# Fitting a nanobody to the pyocin activator protein PrtN

A surface that mixes charged and nonpolar side chains poses a chemical problem: a binder must cover the nonpolar groups without leaving buried charges unpartnered. The site studied here, on the pyocin activator protein PrtN from Rhodobacterales, set a charged helix beside a loop and a strand bearing aromatic rings.

Target sequence: MDTTELLLKHYGFRPYIPLAEAGSLWGHTEKTMKDKIDSGEIRLPYFTSDGKQKSVKLVRVANIATILDQRSAEADREFAKLWS

Starting nanobody: QVQLVESGGGSVQAGGSLRLSCAASGYISGIDFMGWFRQAPGKEREGVAALRTGRGSPYYADSVKGRFTVSLDNAKNTVYLQMNSLKPEDTALYYCAALNLRSPSGNPPLDWDYWGQGTQVTVSA

A model of the two together, with the target as the first chain:
Amino acid sequence: MDTTELLLKHYGFRPYIPLAEAGSLWGHTEKTMKDKIDSGEIRLPYFTSDGKQKSVKLVRVANIATILDQRSAEADREFAKLWS
Amino acid sequence: QVQLVESGGGSVQAGGSLRLSCAASGYISGIDFMGWFRQAPGKEREGVAALRTGRGSPYYADSVKGRFTVSLDNAKNTVYLQMNSLKPEDTALYYCAALNLRSPSGNPPLDWDYWGQGTQVTVSA
């Protein structure tokens, strides 16, 4: 089972979720998530369904999966260095 | 384009069983997930069961887990929902849906990409 499948199951098979909900994976509020995304620290595009700033901010679940896979691969490489 | 056609709905007594079918046609090679949703009058639509078309574990809403089974016949491009031990609260319009992860549905609605018209399931007490 790949990461996208796991996250879709976790989020009730919603392909898009509120940014605030996604932020729980980082332990961040929506504001903190928005600030870190806008600064380039977190590479997770968000958008609104109608393009208006005060509307609910959404993210793609598949993009979250990509970030988690990248972080996991980085951790695996660091772990391997400890056992060399 | 993908077309989804549901069938198998009807009326049944509580404790009974029904099997829903959803035949997919058109450009189906791009479909990553197929699943079932339902909407009772005055309620929000909710996910019931889904699975990955190629391979993967099925997902079930807690309210149907252990009673409903989703399956896929890849040769027929048909997803099934076997509904056992039906309860009056299972009464709803049941929809088949399909999701393509590579083609963002970036315009409204931001939801699953393809939907059938729905099939009614009515469970009498």

All structures and binding effects were computed, and none was tested experimentally. Residues were numbered sequentially along each chain, without an antibody numbering scheme. Each step mutated the current lead, initially the starting nanobody.

## Step 1. R55S, G106R, L110F and D111N

Leu110 in CDR3 lay against target Tyr16, Phe47 and Ser49. Arg55 grazed target Glu5, Asp111 grazed target Pro15 and Tyr16, and Gly106 had no stable partner. Weaker binding was computed for the four mutations together. The variant could not be placed reliably, and no single mutation could be blamed.

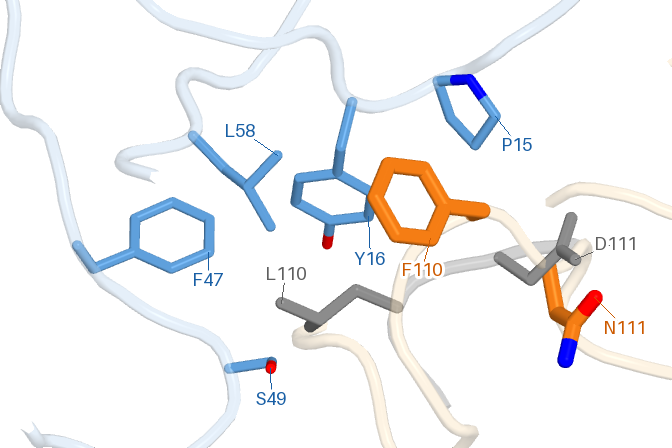
L110F and D111N overlaid on the earlier pose near target Pro15, Tyr16, Phe47 and Ser49, with old side chains gray, new ones orange and target residues blue. Dashes in these pictures mark polar contacts in a single prediction; the discussion ignores those that don't recur across predictions.

## Step 2. D111S

Asp111, at the edge of target Pro15 and Tyr16, was changed alone. With D111S, the binder was predicted to grip more loosely than the current lead. No dependable pose emerged, and the aspartate's marginal contacts did not explain the loss.

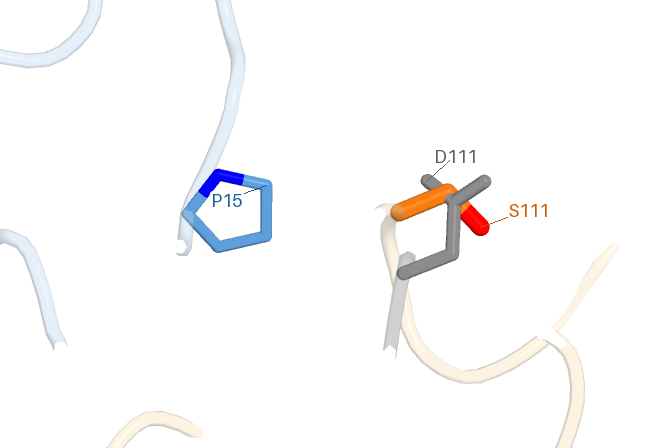
D111S beside target Pro15.

## Step 3. R102K and D111M

Arg102 lacked a steady contact, while Asp111 skirted target Pro15 and Tyr16. Following both mutations, the binder was expected to bind less tightly. Its placement was uncertain, leaving the cause unresolved.

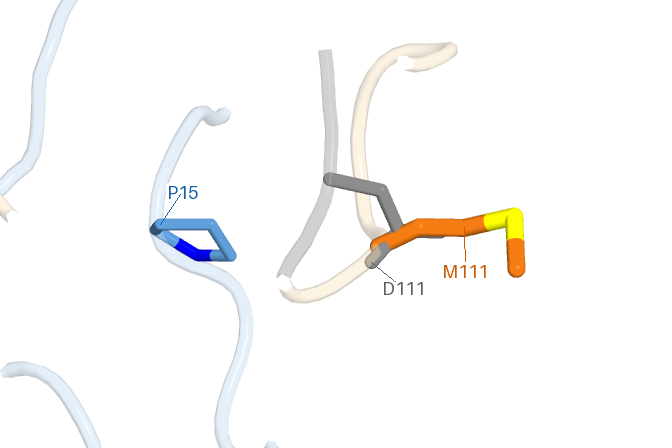
D111M beside target Pro15.

## Step 4. W112Y

Trp112 in CDR3 hydrogen-bonded to the backbone of target Phe13 and rested on target Pro15. The model estimated that W112Y diminished binding. No clear pose resulted, but tyrosine plausibly could not reproduce the position of the indole's hydrogen-bond donor.

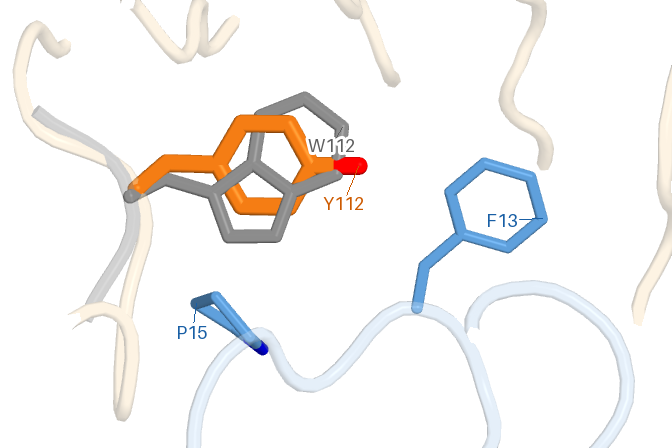
W112Y overlaid on the earlier pose near target Phe13 and Pro15.

## Step 5. R52Y

Arg52 in CDR2 formed a salt bridge with target Asp2 and leaned on target Glu5. In the prediction, R52Y seemed to diminish affinity. The new geometry was unresolved, although removing a positive charge from this acidic patch was a likely cause.

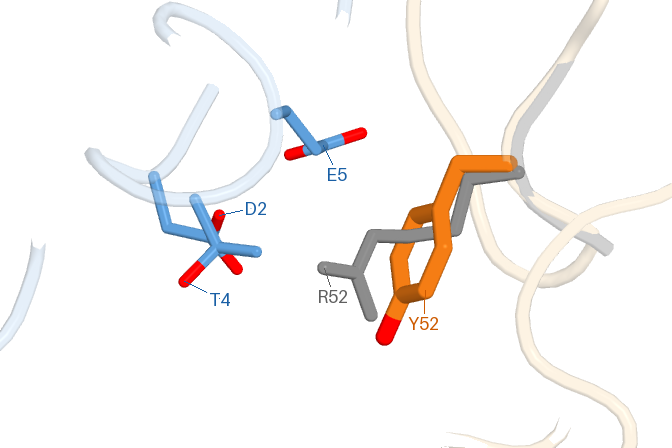
R52Y overlaid on the earlier pose near target Asp2, Thr4 and Glu5.

## Step 6. S57D and L101Q

Ser57 brushed target Met1 and Glu5, and Leu101 contacted target Thr4. The variant roughly kept its predicted affinity and was not carried forward. Gln101 made a backbone hydrogen bond to target Arg60, while Asp57 approached the like charge of target Glu5, so a gain and a penalty may have cancelled.

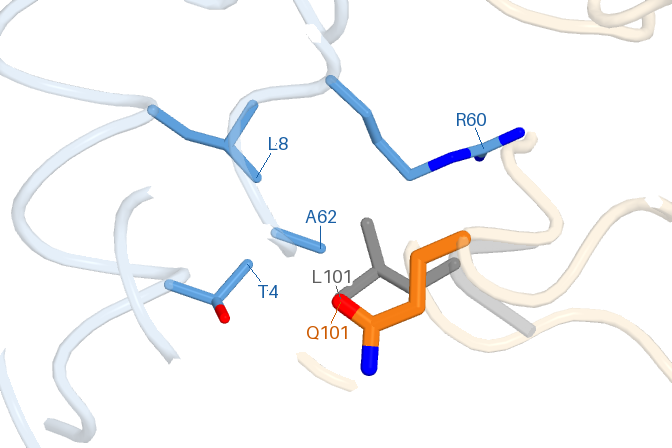
L101Q among target Thr4, Leu8 and Arg60.

## Step 7. S57G, S105G, P108G and D111W

Ser105 made a backbone hydrogen bond to target Tyr16, and Pro108 met target Ser49; Ser57 and Asp111 were peripheral. The calculation gave weaker binding, without a trustworthy pose. The added glycines may have loosened the loops, but their effect was not isolated.

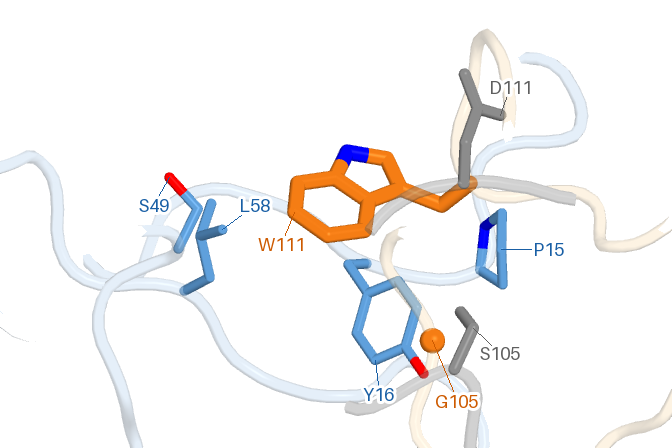
D111W and S105G near target Pro15, Tyr16 and Ser49.

## Step 8. F33P, L99I, L101Y and P108G

Phe33 in CDR1 covered target Glu5 and Leu8, while Leu99, Leu101 and Pro108 touched target Pro15, Thr4 and Ser49, respectively. Once mutated, the binder had a looser predicted grip. Its orientation was uncertain, perhaps because several packing contacts were disturbed together.

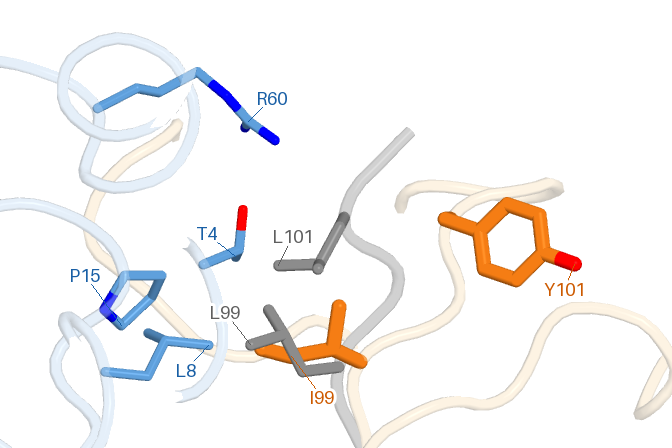
L101Y and L99I overlaid on the earlier pose near target Thr4, Leu8, Pro15 and Arg60.

## Step 9. R55T

Arg55 in CDR2 only just reached target Glu5. Following R55T, the binder was expected to bind less tightly. No reliable complex was obtained, and so faint a contact offered little explanation.

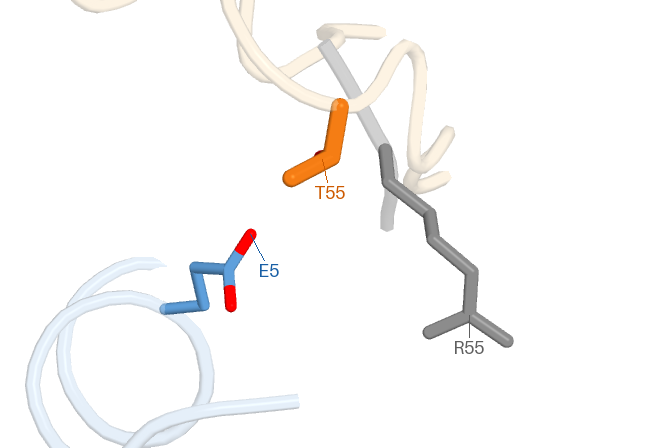
R55T beside target Glu5.

## Step 10. F33W

Phe33 sat against Glu5 and Leu8 of the target helix. The model estimated that F33W reduced binding. The pose was undetermined, but the larger indole may have been too bulky for this space.

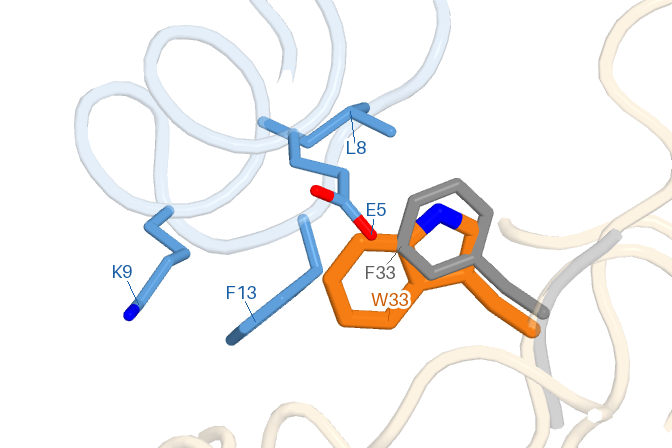
F33W near target Glu5, Leu8, Lys9 and Phe13.

## Step 11. P104Y

Pro104 in CDR3 rested against target Arg60. P104Y seemed to leave predicted affinity intact, and the current lead was retained. Tyr104 lay against target Tyr16, to which binder Ser103 gained a backbone hydrogen bond, suggesting an even exchange of contacts.

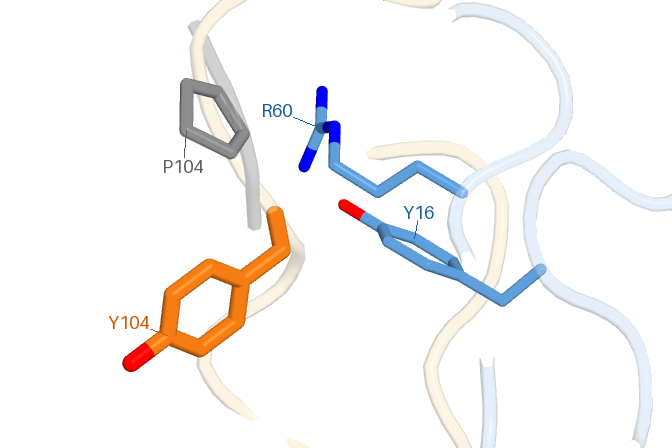
P104Y near target Tyr16 and Arg60.

## Step 12. A50W and P108K

Ala50 in CDR2 touched target Phe13, and Pro108 touched target Ser49. The variant lost predicted affinity and had no well-defined placement. Crowding by tryptophan or loss of proline's rigidity could have been responsible.

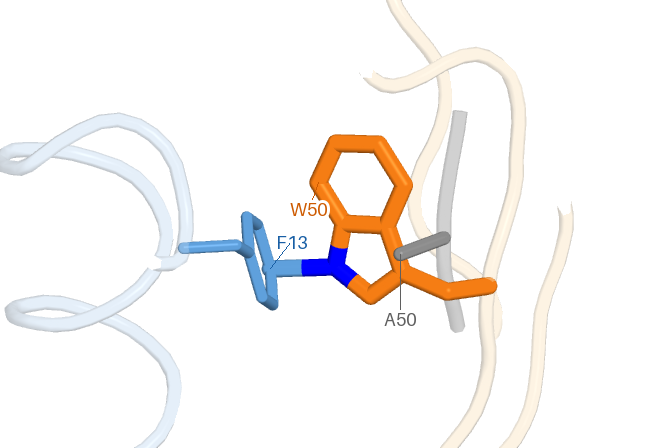
A50W beside target Phe13.

## Step 13. A50F

The methyl side chain of Ala50 reached only target Phe13. Tighter binding was computed for A50F, which became the current lead. Phe50 contacted target Glu5, Leu8, Lys9 and Phe13, although binder Tyr59 lost its contact with Phe13. The ring probably filled space between the target's helix and loop, covering the hydrocarbon portions of the charged side chains too.

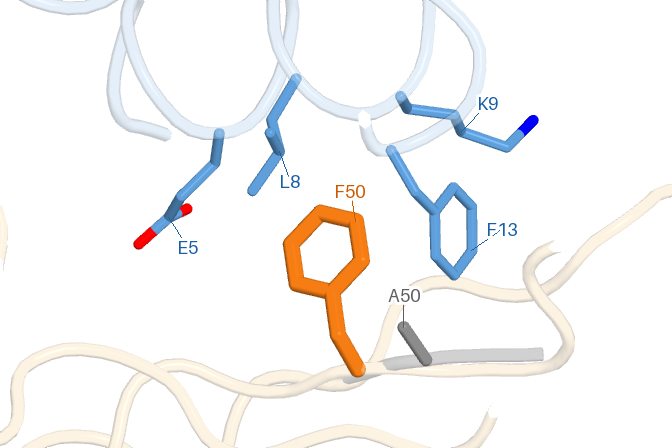
A50F among target Glu5, Leu8, Lys9 and Phe13.

## Step 14. F50I, L99M, L101Y and P104Y

In the current lead, Phe50 spanned the target helix and Phe13, and Leu101 made a backbone hydrogen bond to target Arg60. Pro104 skimmed target Tyr16 and Arg60, and Leu99 met target Pro15. With these mutations, the predicted grip was far looser. No credible pose remained; losing the ring at position 50 may have contributed.

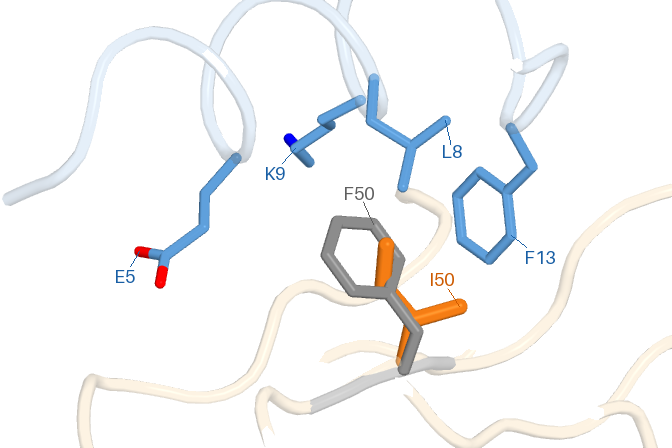
F50I overlaid on the earlier pose near target Glu5, Leu8, Lys9 and Phe13.

## Step 15. R102S

Arg102 made glancing contact with target Arg60. Following R102S, the binder was expected to bind about as tightly as the current lead, which was kept. Ser102 found no stable partner, suggesting that this side chain mattered little.

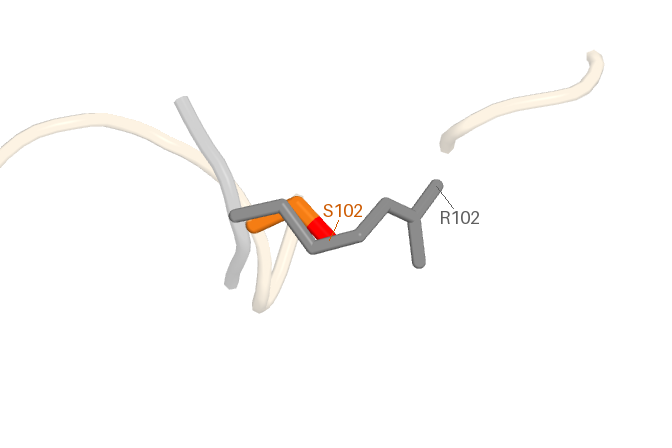
R102S, with no target residue close enough to be drawn.

## Step 16. R55I and Y59E

Arg55 now formed salt bridges with target Asp2 and Glu5. Tyr59, also in CDR2, hydrogen-bonded to target Glu5 and lay against it and Lys9. The model estimated that the pair boosted binding, and both were carried forward. Ile55 had no steady contact, and Glu59 touched target Met1. These contacts did not explain the gain, although glutamate may have suited the nearby positive charge of target Lys9.

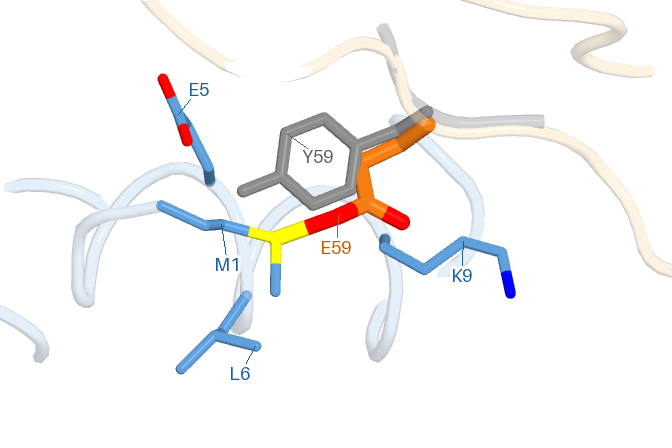
Y59E near target Met1, Glu5, Leu6 and Lys9.

## Step 17. I55S, R102S, D111F and D113N

Of these residues, only Asp111 touched the target, lightly, at Pro15 and Tyr16. The mutations seemed to enhance predicted affinity, and the variant became the current lead. Phe111 and Pro104 both settled against target Pro15 and Tyr16, Ser102 made a backbone hydrogen bond to target Arg60, and Arg52 gained packing against target Glu5. Binder Lys65 no longer lay near the like charge of target Lys9, while Phe33 and Trp112 lost contact with target Thr4 and Leu8, respectively.

A good fit of the phenyl ring at 111 was a plausible contributor, but was not isolated. Earlier combinations containing methionine or tryptophan there had fared worse.

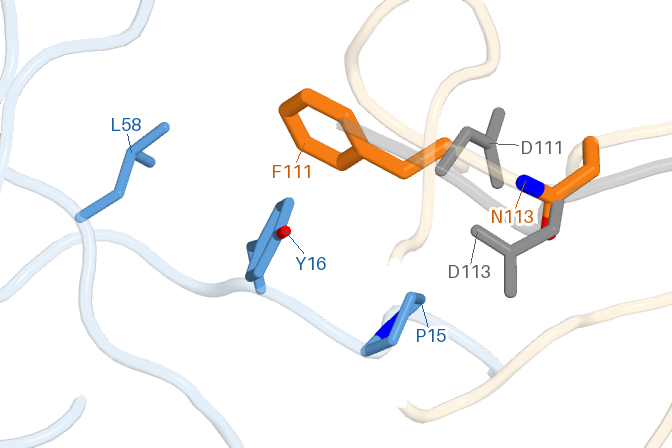
D111F and D113N near target Pro15, Tyr16 and Leu58.

## Step 18. F50Y

Phe50 nestled among target Glu5, Leu8, Lys9 and Phe13. The F50Y variant lost predicted affinity and was set aside. Tyr50 hydrogen-bonded to the backbone of target Glu5 and Lys9 and kept most of the packing, but binder Lys65 again approached target Lys9. The new bonds may not have repaid the cost of burying a hydroxyl group.

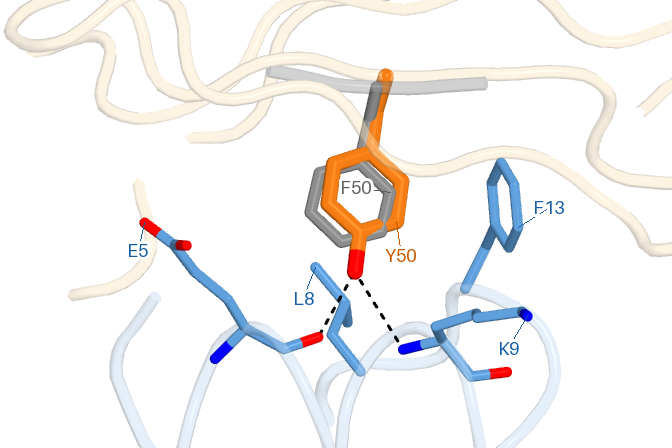
F50Y among target Glu5, Leu8, Lys9 and Phe13.

## The resulting design and the demands of the site

The best design came from step 17 and was predicted to bind far better than the start, with a confidently modelled interface. It carried A50F, R55S, Y59E, R102S, D111F and D113N.

Final sequence: QVQLVESGGGSVQAGGSLRLSCAASGYISGIDFMGWFRQAPGKEREGVAFLRTGSGSPEYADSVKGRFTVSLDNAKNTVYLQMNSLKPEDTALYYCAALNLSSPSGNPPLFWNYWGQGTQVTVSA

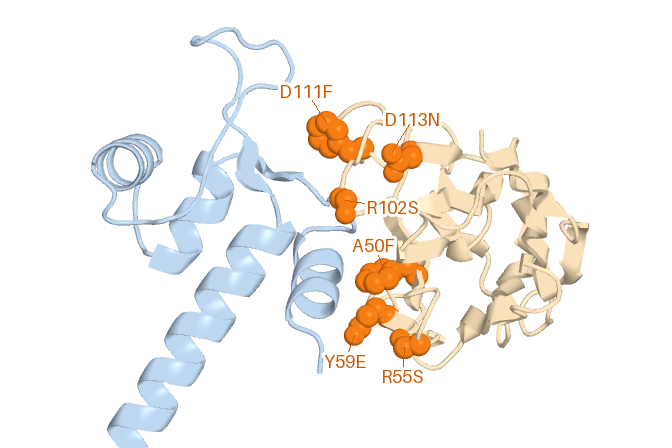
The final complex, with the target pale blue, the binder pale orange and side chains that differ from the start as orange spheres.

The predictions favored a nonpolar core, with binder Phe33 and Phe50 against the target helix and framework Phe37 joining Phe50 at target Phe13. Phenylalanine at 50 was the only gain traced to a single mutation. Complementary charges bordered this core: binder Arg52 paired with target Asp2 and Glu5, and binder Asp62 with target Lys9.

In CDR3, the favored design placed Leu99, Pro104 and Phe111 over target Pro15, the latter two also reaching Tyr16. Trp112 hydrogen-bonded to the backbone of target Phe13, and positions 101 and 102 made backbone hydrogen bonds to target Arg60.

The predictions argued against tyrosine at binder positions 50, 52 and 112, tryptophan at 33, threonine at 55 and serine at 111. Aromatic residues were therefore not interchangeable, and added hydrogen bonds did not guarantee tighter predicted binding.